# Recognition of a cytochrome b5 domain-containing protein by a nanobody

The surface covered by this nanobody was a patch of helices and loops on a cytochrome b5 domain-containing protein from a Myxococcales bacterium. It combined aromatic rings, a proline and a methionine with lysines and aspartates, offering both nonpolar packing and polar partners.

Target sequence: MGLLDKIVQNTKFVAKAVRAATRERVQPAPREPLPKGEARDYTADELRGYDGSDKTRPVLLAIEGRVFDVTHGRSFYGKGGPYEMFAGRECAVALAKMSFDEADVHGDTSVLDDFERGKLNDWLETFEGKYVELGKLVS

Starting nanobody: DVQLVESGGGLVQPGGSLRLSCAASESLAEDEAMAWYRQGPGEQRELVAVIESESLILYADSVKGRFTISRDNAKNMVYLLMSNLRPEDTAVYYCNRGGSEPWGQGTQVTVSS

Predicted structure:
């Protein structure tokens, strides 16, 4: 049973598995949970380490200095996703401008007009409904 | 889990229009973002448009002002209306829920005189 090496690693899950009288069956292994971001403040340097390139780490980004755990949205924010350029970065201006331009991936929101500010607010409402906020982006 | 099928491609002259369709096998959540990609001959697959909601829609610079993404949740459909087509828009077009496997077969768009 060489293939049972992976099953042996999972036997802790079924350690209470019953005998013939109370049993049943071999339980499937629990799936590895998605990595979670820690609830704390992050520096910009730390944030860059959560850019989705390492699948064992969470994917994080910041909007107006608010750090969100977007790991559940890895299909969008991870490598190959349409928003991959925002992962690990402050991206308020790019979201406000509805832009994929690298030059817009930053947080200087003083340049936004009223329409763009409205879009940023719409994005923040979306993030607040979909993702966990972990802390603040600090320098 | 949700299957997406692209259709509506074809041969069209420069300046022409096409509407691509993406049919979902199950209802999509209204807040679930959907995207169109394309892959030209010998090129990497590239993003064309994303619809997060009716008020949050993003386009690649190369198609802004010419392409319109939309969705009809009652019909489980996502659309891409392409107008003022150029030869460089020639590609296989794919819809996807975020740039990850699996990809559908896509639909071929060819812009040639």
């Amino acid at each position: 049973m060489g293939l049972l090496d992976k099953i042996v690693q999972n036997t802790k899950f079924v350690a209470k598995a019953v005998r013939a009288a109370t049993r049943e069956r071999v339980q499937p292994a629990p799936r590895e949970p998605l990595p979670k971001g820690e609830a704390r403040d992050y520096t910009a340097d730390e944030l860059r380490g959560y850019d989705g390139s390492d699948k064992t780490r969470p994917v994080l980004l910041a909007i107006e200095g608010r750090v969100f755990d977007v790991t559940h949205g890895r299909s969008f924010y991870g490598k190959g996703g349409p928003y991959e350029m925002f992962a690990g970065r402050e991206c308020a201006v790019a979201l406000a401008k509805m832009s994929f331009d690298e030059a817009d991936v930053h947080g200087d929101t003083s340049v936004l007009d009223d329409f763009e500010r409205g879009k940023l607010n719409d994005w923040l409402e979306t993030f607040e409904g979909k993702y966990v906020e972990l802390g603040k982006l600090v320098s | 889990d949700v299957q997406l099928v692209e259709s509506g491609g074809g041969l069209v002259q420069p300046g022409g229009s096409l509407r691509l369709s993406c049919a979902a096998s199950e209802s999509l959540a209204e807040d679930e973002a959907m995207a169109w990609y394309r892959q030209g001959p010998g090129e990497q697959r590239e993003l064309v448009a994303v619809i997060e909601s009716e008020s949050l829609i993003l386009y690649a610079d190369s198609v802004k002002g010419r392409f319109t993404i939309s969705r009809d949740n009652a019909k489980n459909m996502v659309y891409l209306l392409m107008s003022n087509l150029r030869p460089e828009d020639t590609a296989v077009y794919y819809c996807n829920r975020g740039g990850s496997e699996p990809w559908g077969q896509g639909t071929q768009v060819t812009v040639s005189s």

Residues are numbered sequentially along each chain, not by an antibody scheme. Every structure and binding effect described here was computed, not measured.

At the outset, the binder's CDR2 laid Val50, Leu56 and Leu58 across target Pro82, Tyr83, Met98, Phe100 and Trp123, while its Glu52 hydrogen-bonded to Tyr83 and formed a salt bridge with target Lys130. From CDR1, Ala33 reached target Phe76. Each mutant was made from, and compared with, the best design so far, called the baseline. All substitutions were in the binder.

## Leu56Val and Gly99Phe

Leu56Val in CDR2, with Gly99Phe in CDR3, was predicted to diminish binding sharply. Leu56 had rested against target Met98, Asp122 and Trp123, and Gly99 had grazed target Ser75 and Gly80. The mutant could not be placed reliably, so its contacts were unknown. Valine's branching near the backbone or the bulk of phenylalanine could have been responsible.

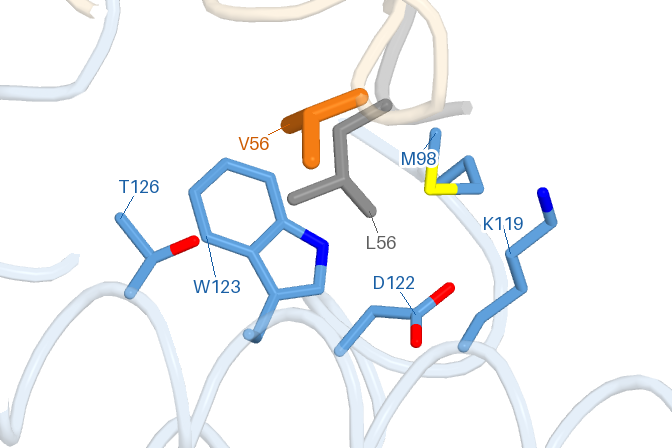
Leu56Val laid onto the earlier pose near target Met98, Asp122 and Trp123, with the old side chain gray, the new one orange and target residues blue. In every panel, a dashed line is a polar contact in that particular model; the description keeps to bonds found in a majority of the models.

## Leu56Phe and Gly99Glu

Combining Leu56Phe with Gly99Glu was expected to hurt greatly. No dependable pose emerged. A rigid ring may have fitted poorly where leucine met target Trp123, or glutamate may have crowded the loop at position 99, but the pairing left the cause open.

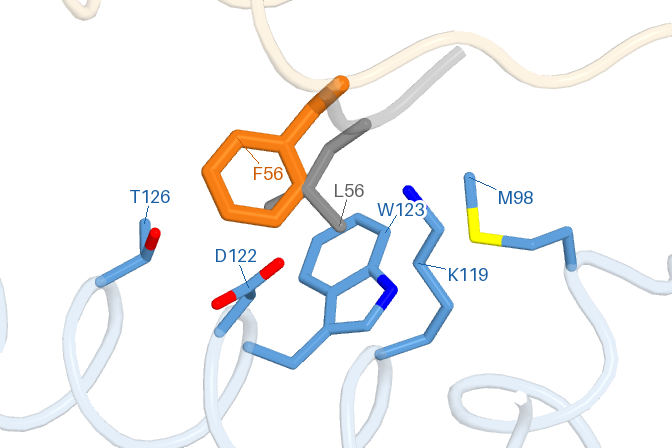
Leu56Phe overlaid on the earlier pose beside target Met98, Asp122 and Trp123.

## Leu58Ile and Gly98Asp

The mutant bearing Leu58Ile and Gly98Asp was predicted to have diminished binding. Leu58 had nestled among target Tyr83, Met98, Phe100 and Trp123, while Gly98 in CDR3 had brushed target Ser75, Phe76, Gly81 and Pro82. The new pose was uncertain, leaving altered branching and added charge as possible explanations.

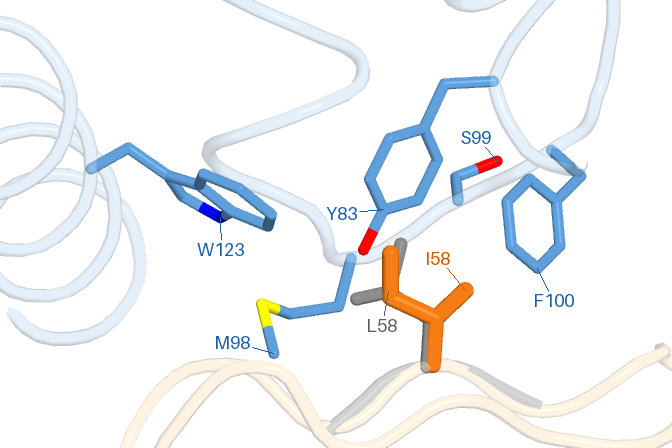
Leu58Ile superimposed on the earlier pose among target Tyr83, Met98, Phe100 and Trp123.

## Ala33Ile and Glu52Ala

Together, Ala33Ile and Glu52Ala were expected to hurt severely, and the starting design remained the baseline. Ala33 had leaned on target Phe76, and Glu52 had engaged target Tyr83, Trp123 and Lys130. No trustworthy pose resulted. Alanine cannot supply glutamate's polar bonds, and isoleucine may have been too bulky at position 33.

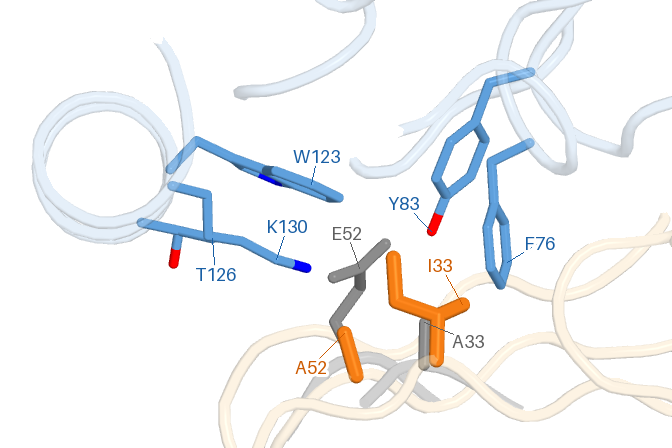
Glu52Ala and Ala33Ile laid onto the earlier pose near target Phe76, Tyr83 and Lys130.

## Glu52Gln and Gly99Ser

Glu52Gln with Gly99Ser was predicted to boost binding greatly, and this mutant became the baseline. Glutamine kept the hydrogen bond to target Tyr83 but gave up glutamate's packing and its salt bridge to target Lys130. Binder Ser99 replaced a glancing contact with a backbone-to-backbone hydrogen bond to target Ser75 and packing against target Gly80.

The pose also shifted. Binder Asp31 took over the salt bridge to Lys130, while binder Glu32 and Ala33 gained contacts with target Phe76 and Tyr83, respectively. Closer engagement of CDR1 and CDR3 plausibly explained the gain, though neither substitution could be credited alone.

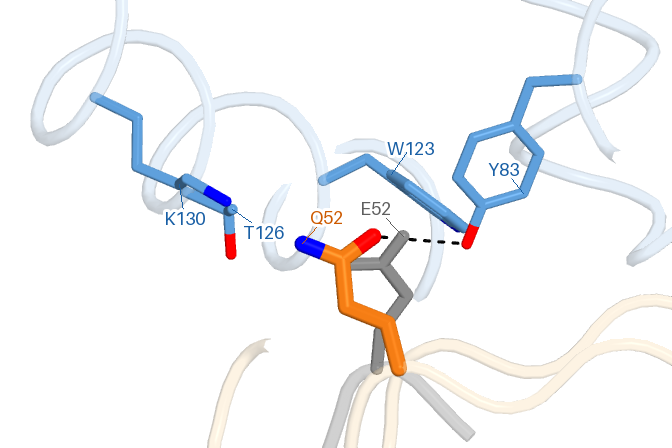
Glu52Gln with target Tyr83, Trp123 and Lys130.

## Tyr59Phe and Arg97Asn

Predicted binding was about the same after Tyr59Phe and Arg97Asn, so neither was kept. Position 59 retained its main-chain hydrogen bond with target Met98, which required no tyrosine hydroxyl. Asn97, like arginine, only skimmed target Phe76. New contacts from binder Asp61 to target Asp101 and from binder Lys64 to target Ser99 brought no evident net benefit.

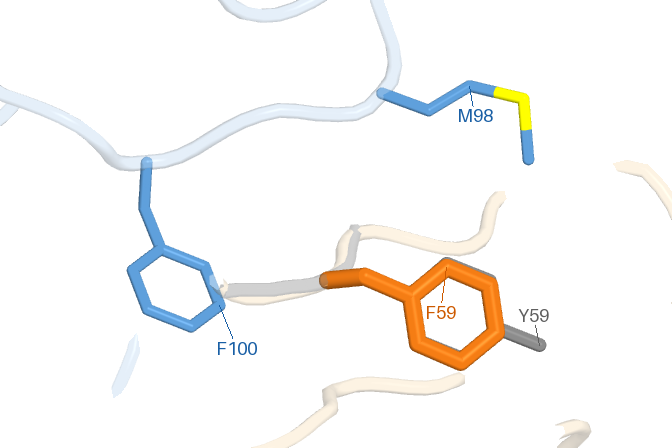
Tyr59Phe near target Met98 and Phe100, with the old binder laid onto the new pose.

## Ala33Pro and Ser100Asp

Ala33Pro and Ser100Asp were expected to help, and both were carried forward. Proline lay against target Phe76 and Tyr83 as alanine had, and Asp100 lightly touched target Ser75 where serine had made no lasting contact. Binder Gln52 gained packing with target Trp123, binder Leu56 lost target Thr126, and binder Asp31 traded its salt bridge to target Lys130 for a backbone hydrogen bond. These mixed changes offered no clear explanation, although proline may have steadied CDR1.

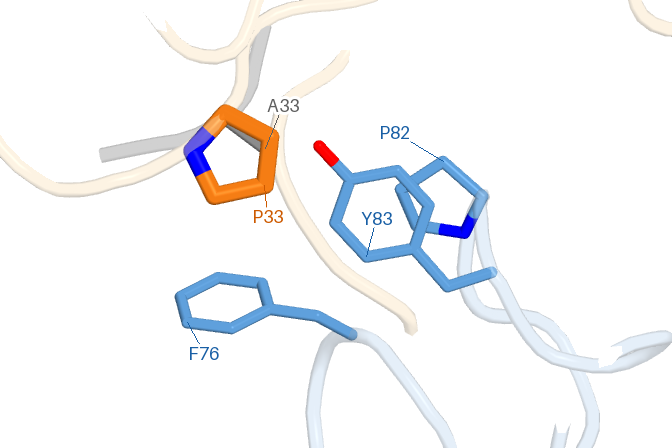
Ala33Pro with target Phe76, Pro82 and Tyr83.

## Glu32Leu and Gln52Glu

Little change in binding was expected from Glu32Leu with Gln52Glu, and the baseline stood. Leucine met target Phe76 just as glutamate had. Glu52 kept the hydrogen bond to target Tyr83 and recovered both packing on that ring and the salt bridge to target Lys130. The cost of removing water from the charges may have offset their attraction.

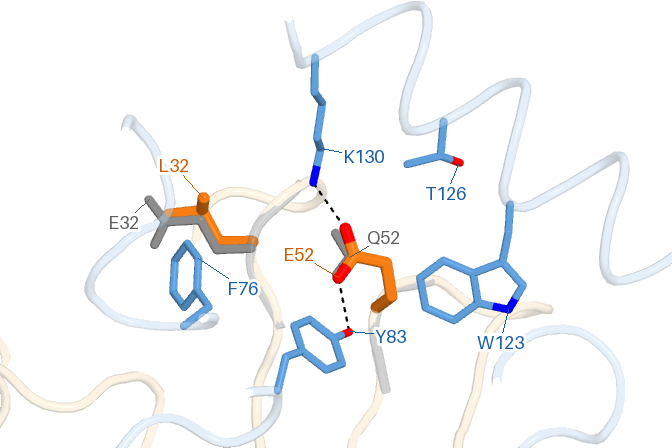
Gln52Glu and Glu32Leu beside target Phe76, Tyr83 and Lys130.

## Ser55Arg and Tyr59Glu

Ser55Arg plus Tyr59Glu was predicted to leave binding roughly unchanged and was not retained. Arg55 preserved the backbone hydrogen bond to target Lys119 and added a salt bridge to target Asp122. However, Glu59 lost the main-chain bond with target Met98, and binder Leu58 slipped off target Tyr83. Gains and losses may have cancelled.

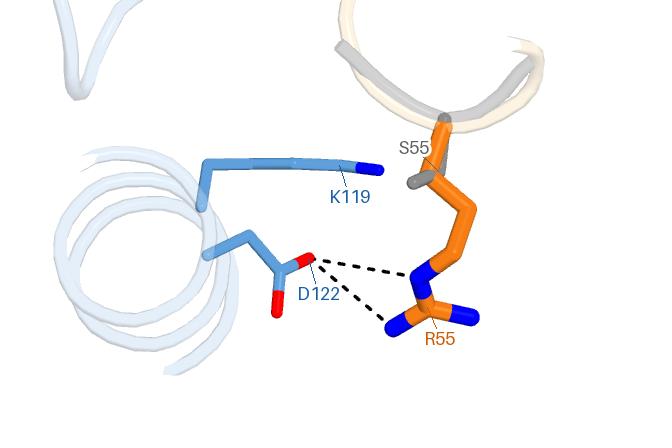
Ser55Arg with target Lys119 and Asp122.

## Leu58Val and Glu101Tyr

The pairing of Leu58Val and Glu101Tyr was expected to hurt. Valine kept target Met98 and Phe100 and picked up target Ser99, but no longer reached target Tyr83, Phe86 or Trp123. Binder Tyr59 also lost its backbone bond with Met98. Position 101 made no stable contact in either form, so the shorter side chain at 58 seemed the likelier cause.

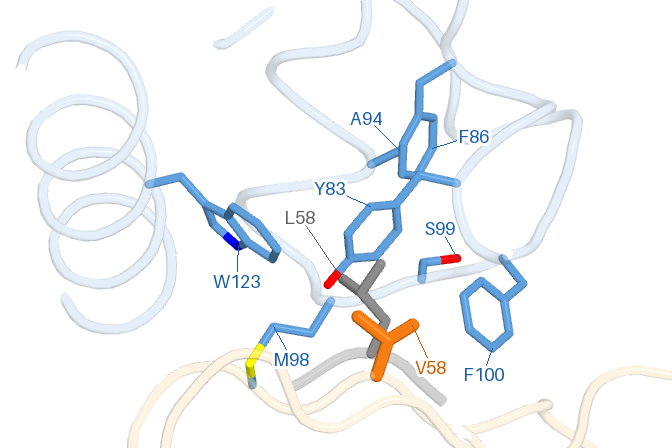
Leu58Val among target Tyr83, Phe86, Met98, Phe100 and Trp123.

## Gln52Glu and Leu56Pro

Binding was predicted to diminish steeply with Gln52Glu and Leu56Pro. Glu52 still bonded to target Tyr83 but left target Trp123, while Pro56 kept Trp123 and lost target Asp122. The backbone hydrogen bonds from binder Asp31 to target Lys130 and binder Ser55 to target Lys119 disappeared. Since Glu52 had been tolerated earlier, distortion of CDR2 by proline was a reasonable inference.

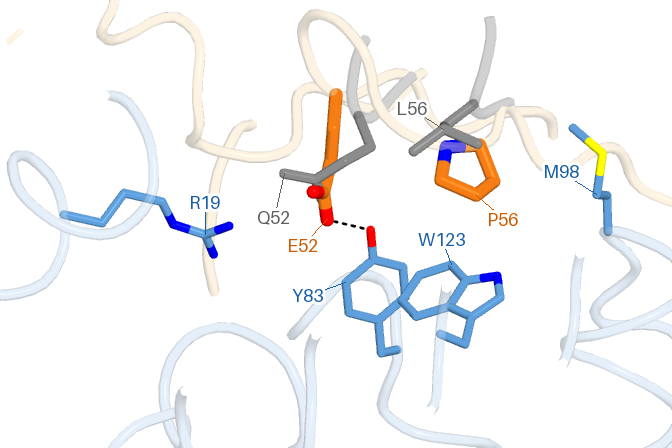
Gln52Glu and Leu56Pro near target Tyr83, Met98 and Trp123, with the old binder laid onto the new pose.

## Leu56Ser and Asp100Ser

Leu56Ser with Asp100Ser was expected neither to help nor to hurt appreciably, and was set aside. Ser56 held target Trp123 but not Asp122, and position 100 lost its faint contact with target Ser75. Binder Gln52 left Trp123, and binder Ser55 exchanged its bond to target Lys119 for packing on Asp122. New contacts from binder Pro33 to target Pro82 and binder Ile57 to target Met98 may have compensated.

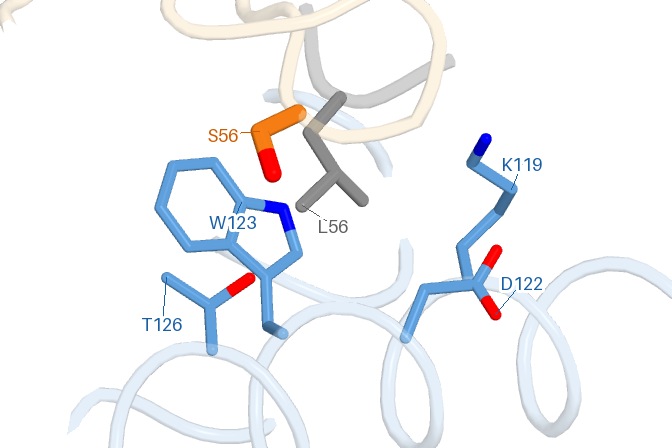
Leu56Ser with target Lys119, Asp122 and Trp123.

## Asp31Met and Leu56Thr

Asp31Met and Leu56Thr were predicted to diminish binding drastically. Asp31 had made a backbone hydrogen bond to target Lys130, and Leu56 had lain against target Asp122 and Trp123. The mutant's placement was too doubtful to interpret. Threonine branches at its beta carbon, like valine, which may have mattered, as may the loss of negative charge near Lys130.

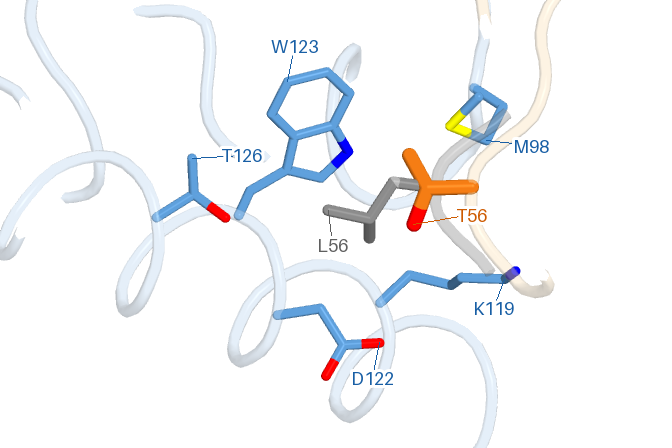
Leu56Thr beside target Met98, Asp122 and Trp123.

## Gln52Glu and Arg97Tyr

The predicted effect of Gln52Glu with Arg97Tyr was essentially neutral, leaving the baseline in place. Glu52 again added packing on target Tyr83 and a salt bridge to target Lys130. Tyr97 settled against target Phe76, which arginine had only brushed. The added contacts did not translate into a better prediction.

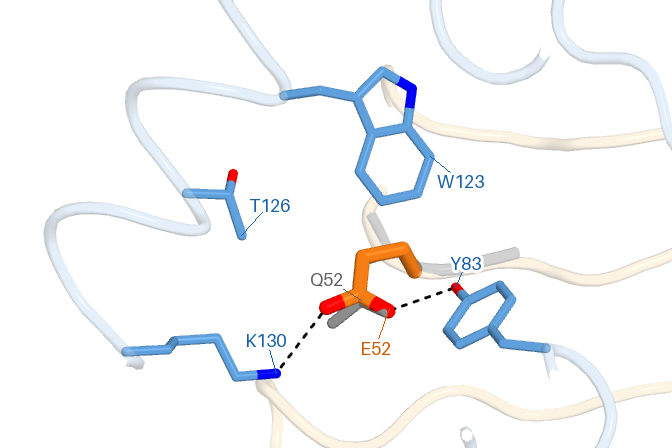
Gln52Glu with target Tyr83, Trp123 and Lys130.

## Ser55Arg and Arg97Asn

Ser55Arg and Arg97Asn were expected to make little difference and were not adopted. Arg55 kept the backbone bond to target Lys119 and again paired with target Asp122. Asn97 grazed target Phe76 but no longer Pro82. The extra salt bridge thus appeared to be worth little, perhaps because water competed for both charges.

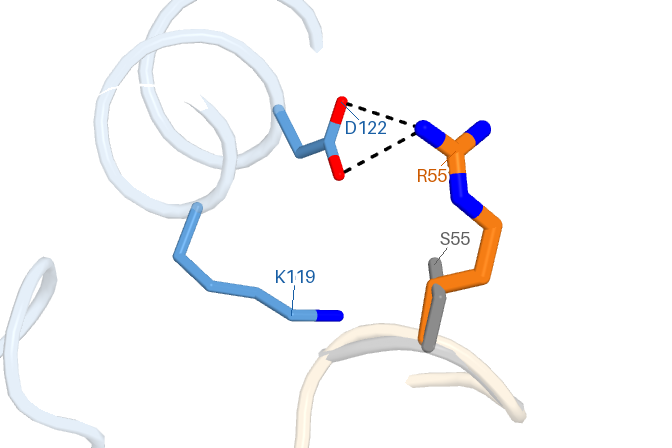
Ser55Arg beside target Lys119 and Asp122.

## Met34Ile and Glu101Ser

Met34Ile in CDR1 and Glu101Ser in CDR3 were predicted to boost binding, giving a new baseline. Neither position contacted the target consistently, before or after. Elsewhere, binder Pro33, Leu56 and Ile57 gained packing with target Pro82, Thr126 and Met98, respectively, while binder Gln52 lost target Trp123. The benefit was presumably indirect, perhaps through loop positioning, and could not be assigned to either substitution.

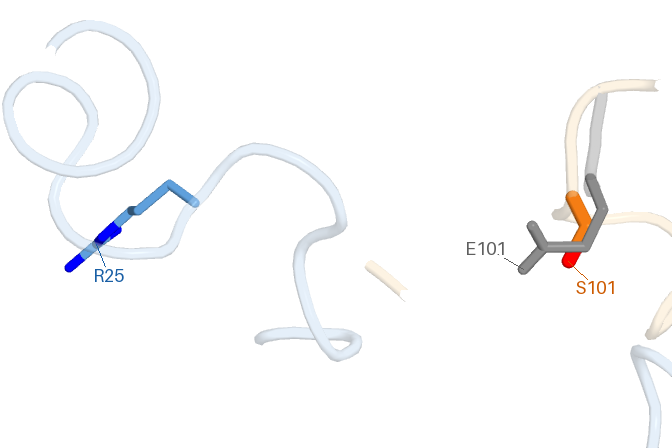
Glu101Ser with target Arg25.

## Leu56Ile and Tyr59Ser

Leu56Ile with Tyr59Ser was expected to hurt badly. Leucine had spanned target Asp122, Trp123 and Thr126, whereas isoleucine kept only Trp123. Ser59 lost the main-chain bond with target Met98. Binder Gln52 gained packing on target Tyr83, but binder Asp31 lost its backbone bond to target Lys130, and binder Ile57 and Leu58 parted from target Met98 and Leu95, respectively. Because losing the bond at 59 had been tolerated before, beta branching at 56 was the stronger suspect.

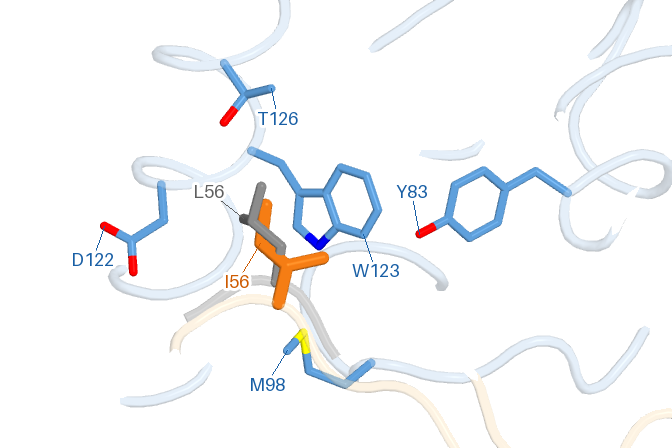
Leu56Ile with target Asp122, Trp123 and Thr126.

## The resulting design

The best design overall carried Ala33Pro, Met34Ile, Glu52Gln, Gly99Ser, Ser100Asp and Glu101Ser. It was predicted to bind far better than the starting nanobody, and its interface was modelled with confidence.

Final nanobody: DVQLVESGGGLVQPGGSLRLSCAASESLAEDEPIAWYRQGPGEQRELVAVIQSESLILYADSVKGRFTISRDNAKNMVYLLMSNLRPEDTAVYYCNRGSDSPWGQGTQVTVSS

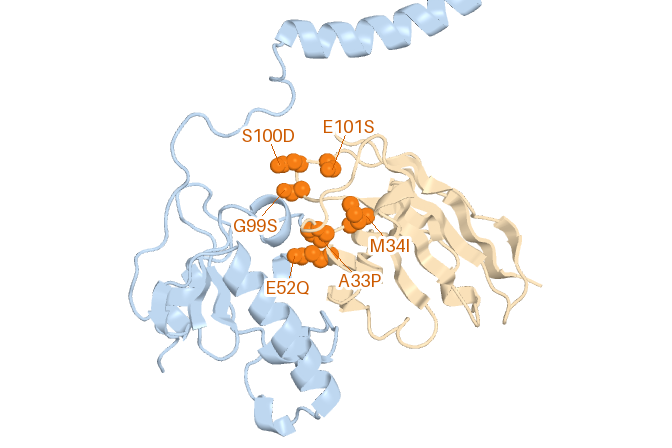
The whole final complex, with the target pale blue, the binder pale orange and side chains that differ from the start as orange spheres.

## What the predictions favored

The predictions favored a nonpolar core centered on CDR2. Binder Leu58 reached target Tyr83, Phe86, Leu95, Met98, Phe100 and Trp123, supported by binder Leu47 and Val50 on target Pro82. Mutants with valine or isoleucine at 58 fared worse. Leucine also suited binder position 56, although serine was tolerated, so size alone did not seem decisive. Every mutant with a beta-branched residue, phenylalanine or proline there fared far worse, making these choices to avoid, though each came with a second substitution.

Around that core, binder position 52 was best served by a hydrogen-bond partner for target Tyr83, either glutamine or glutamate. Compact residues were favored at binder positions 33 and 99, with proline against target Phe76, Pro82 and Tyr83, and serine beside the backbone of target Ser75. Bulkier residues at either position appeared only in much poorer mutants. Binder Asp31, Ser55 and Tyr59 supplied polar links to target Lys130, Lys119 and Met98, respectively, whereas extra salt bridges from binder positions 52 and 55 brought no predicted gain in binding.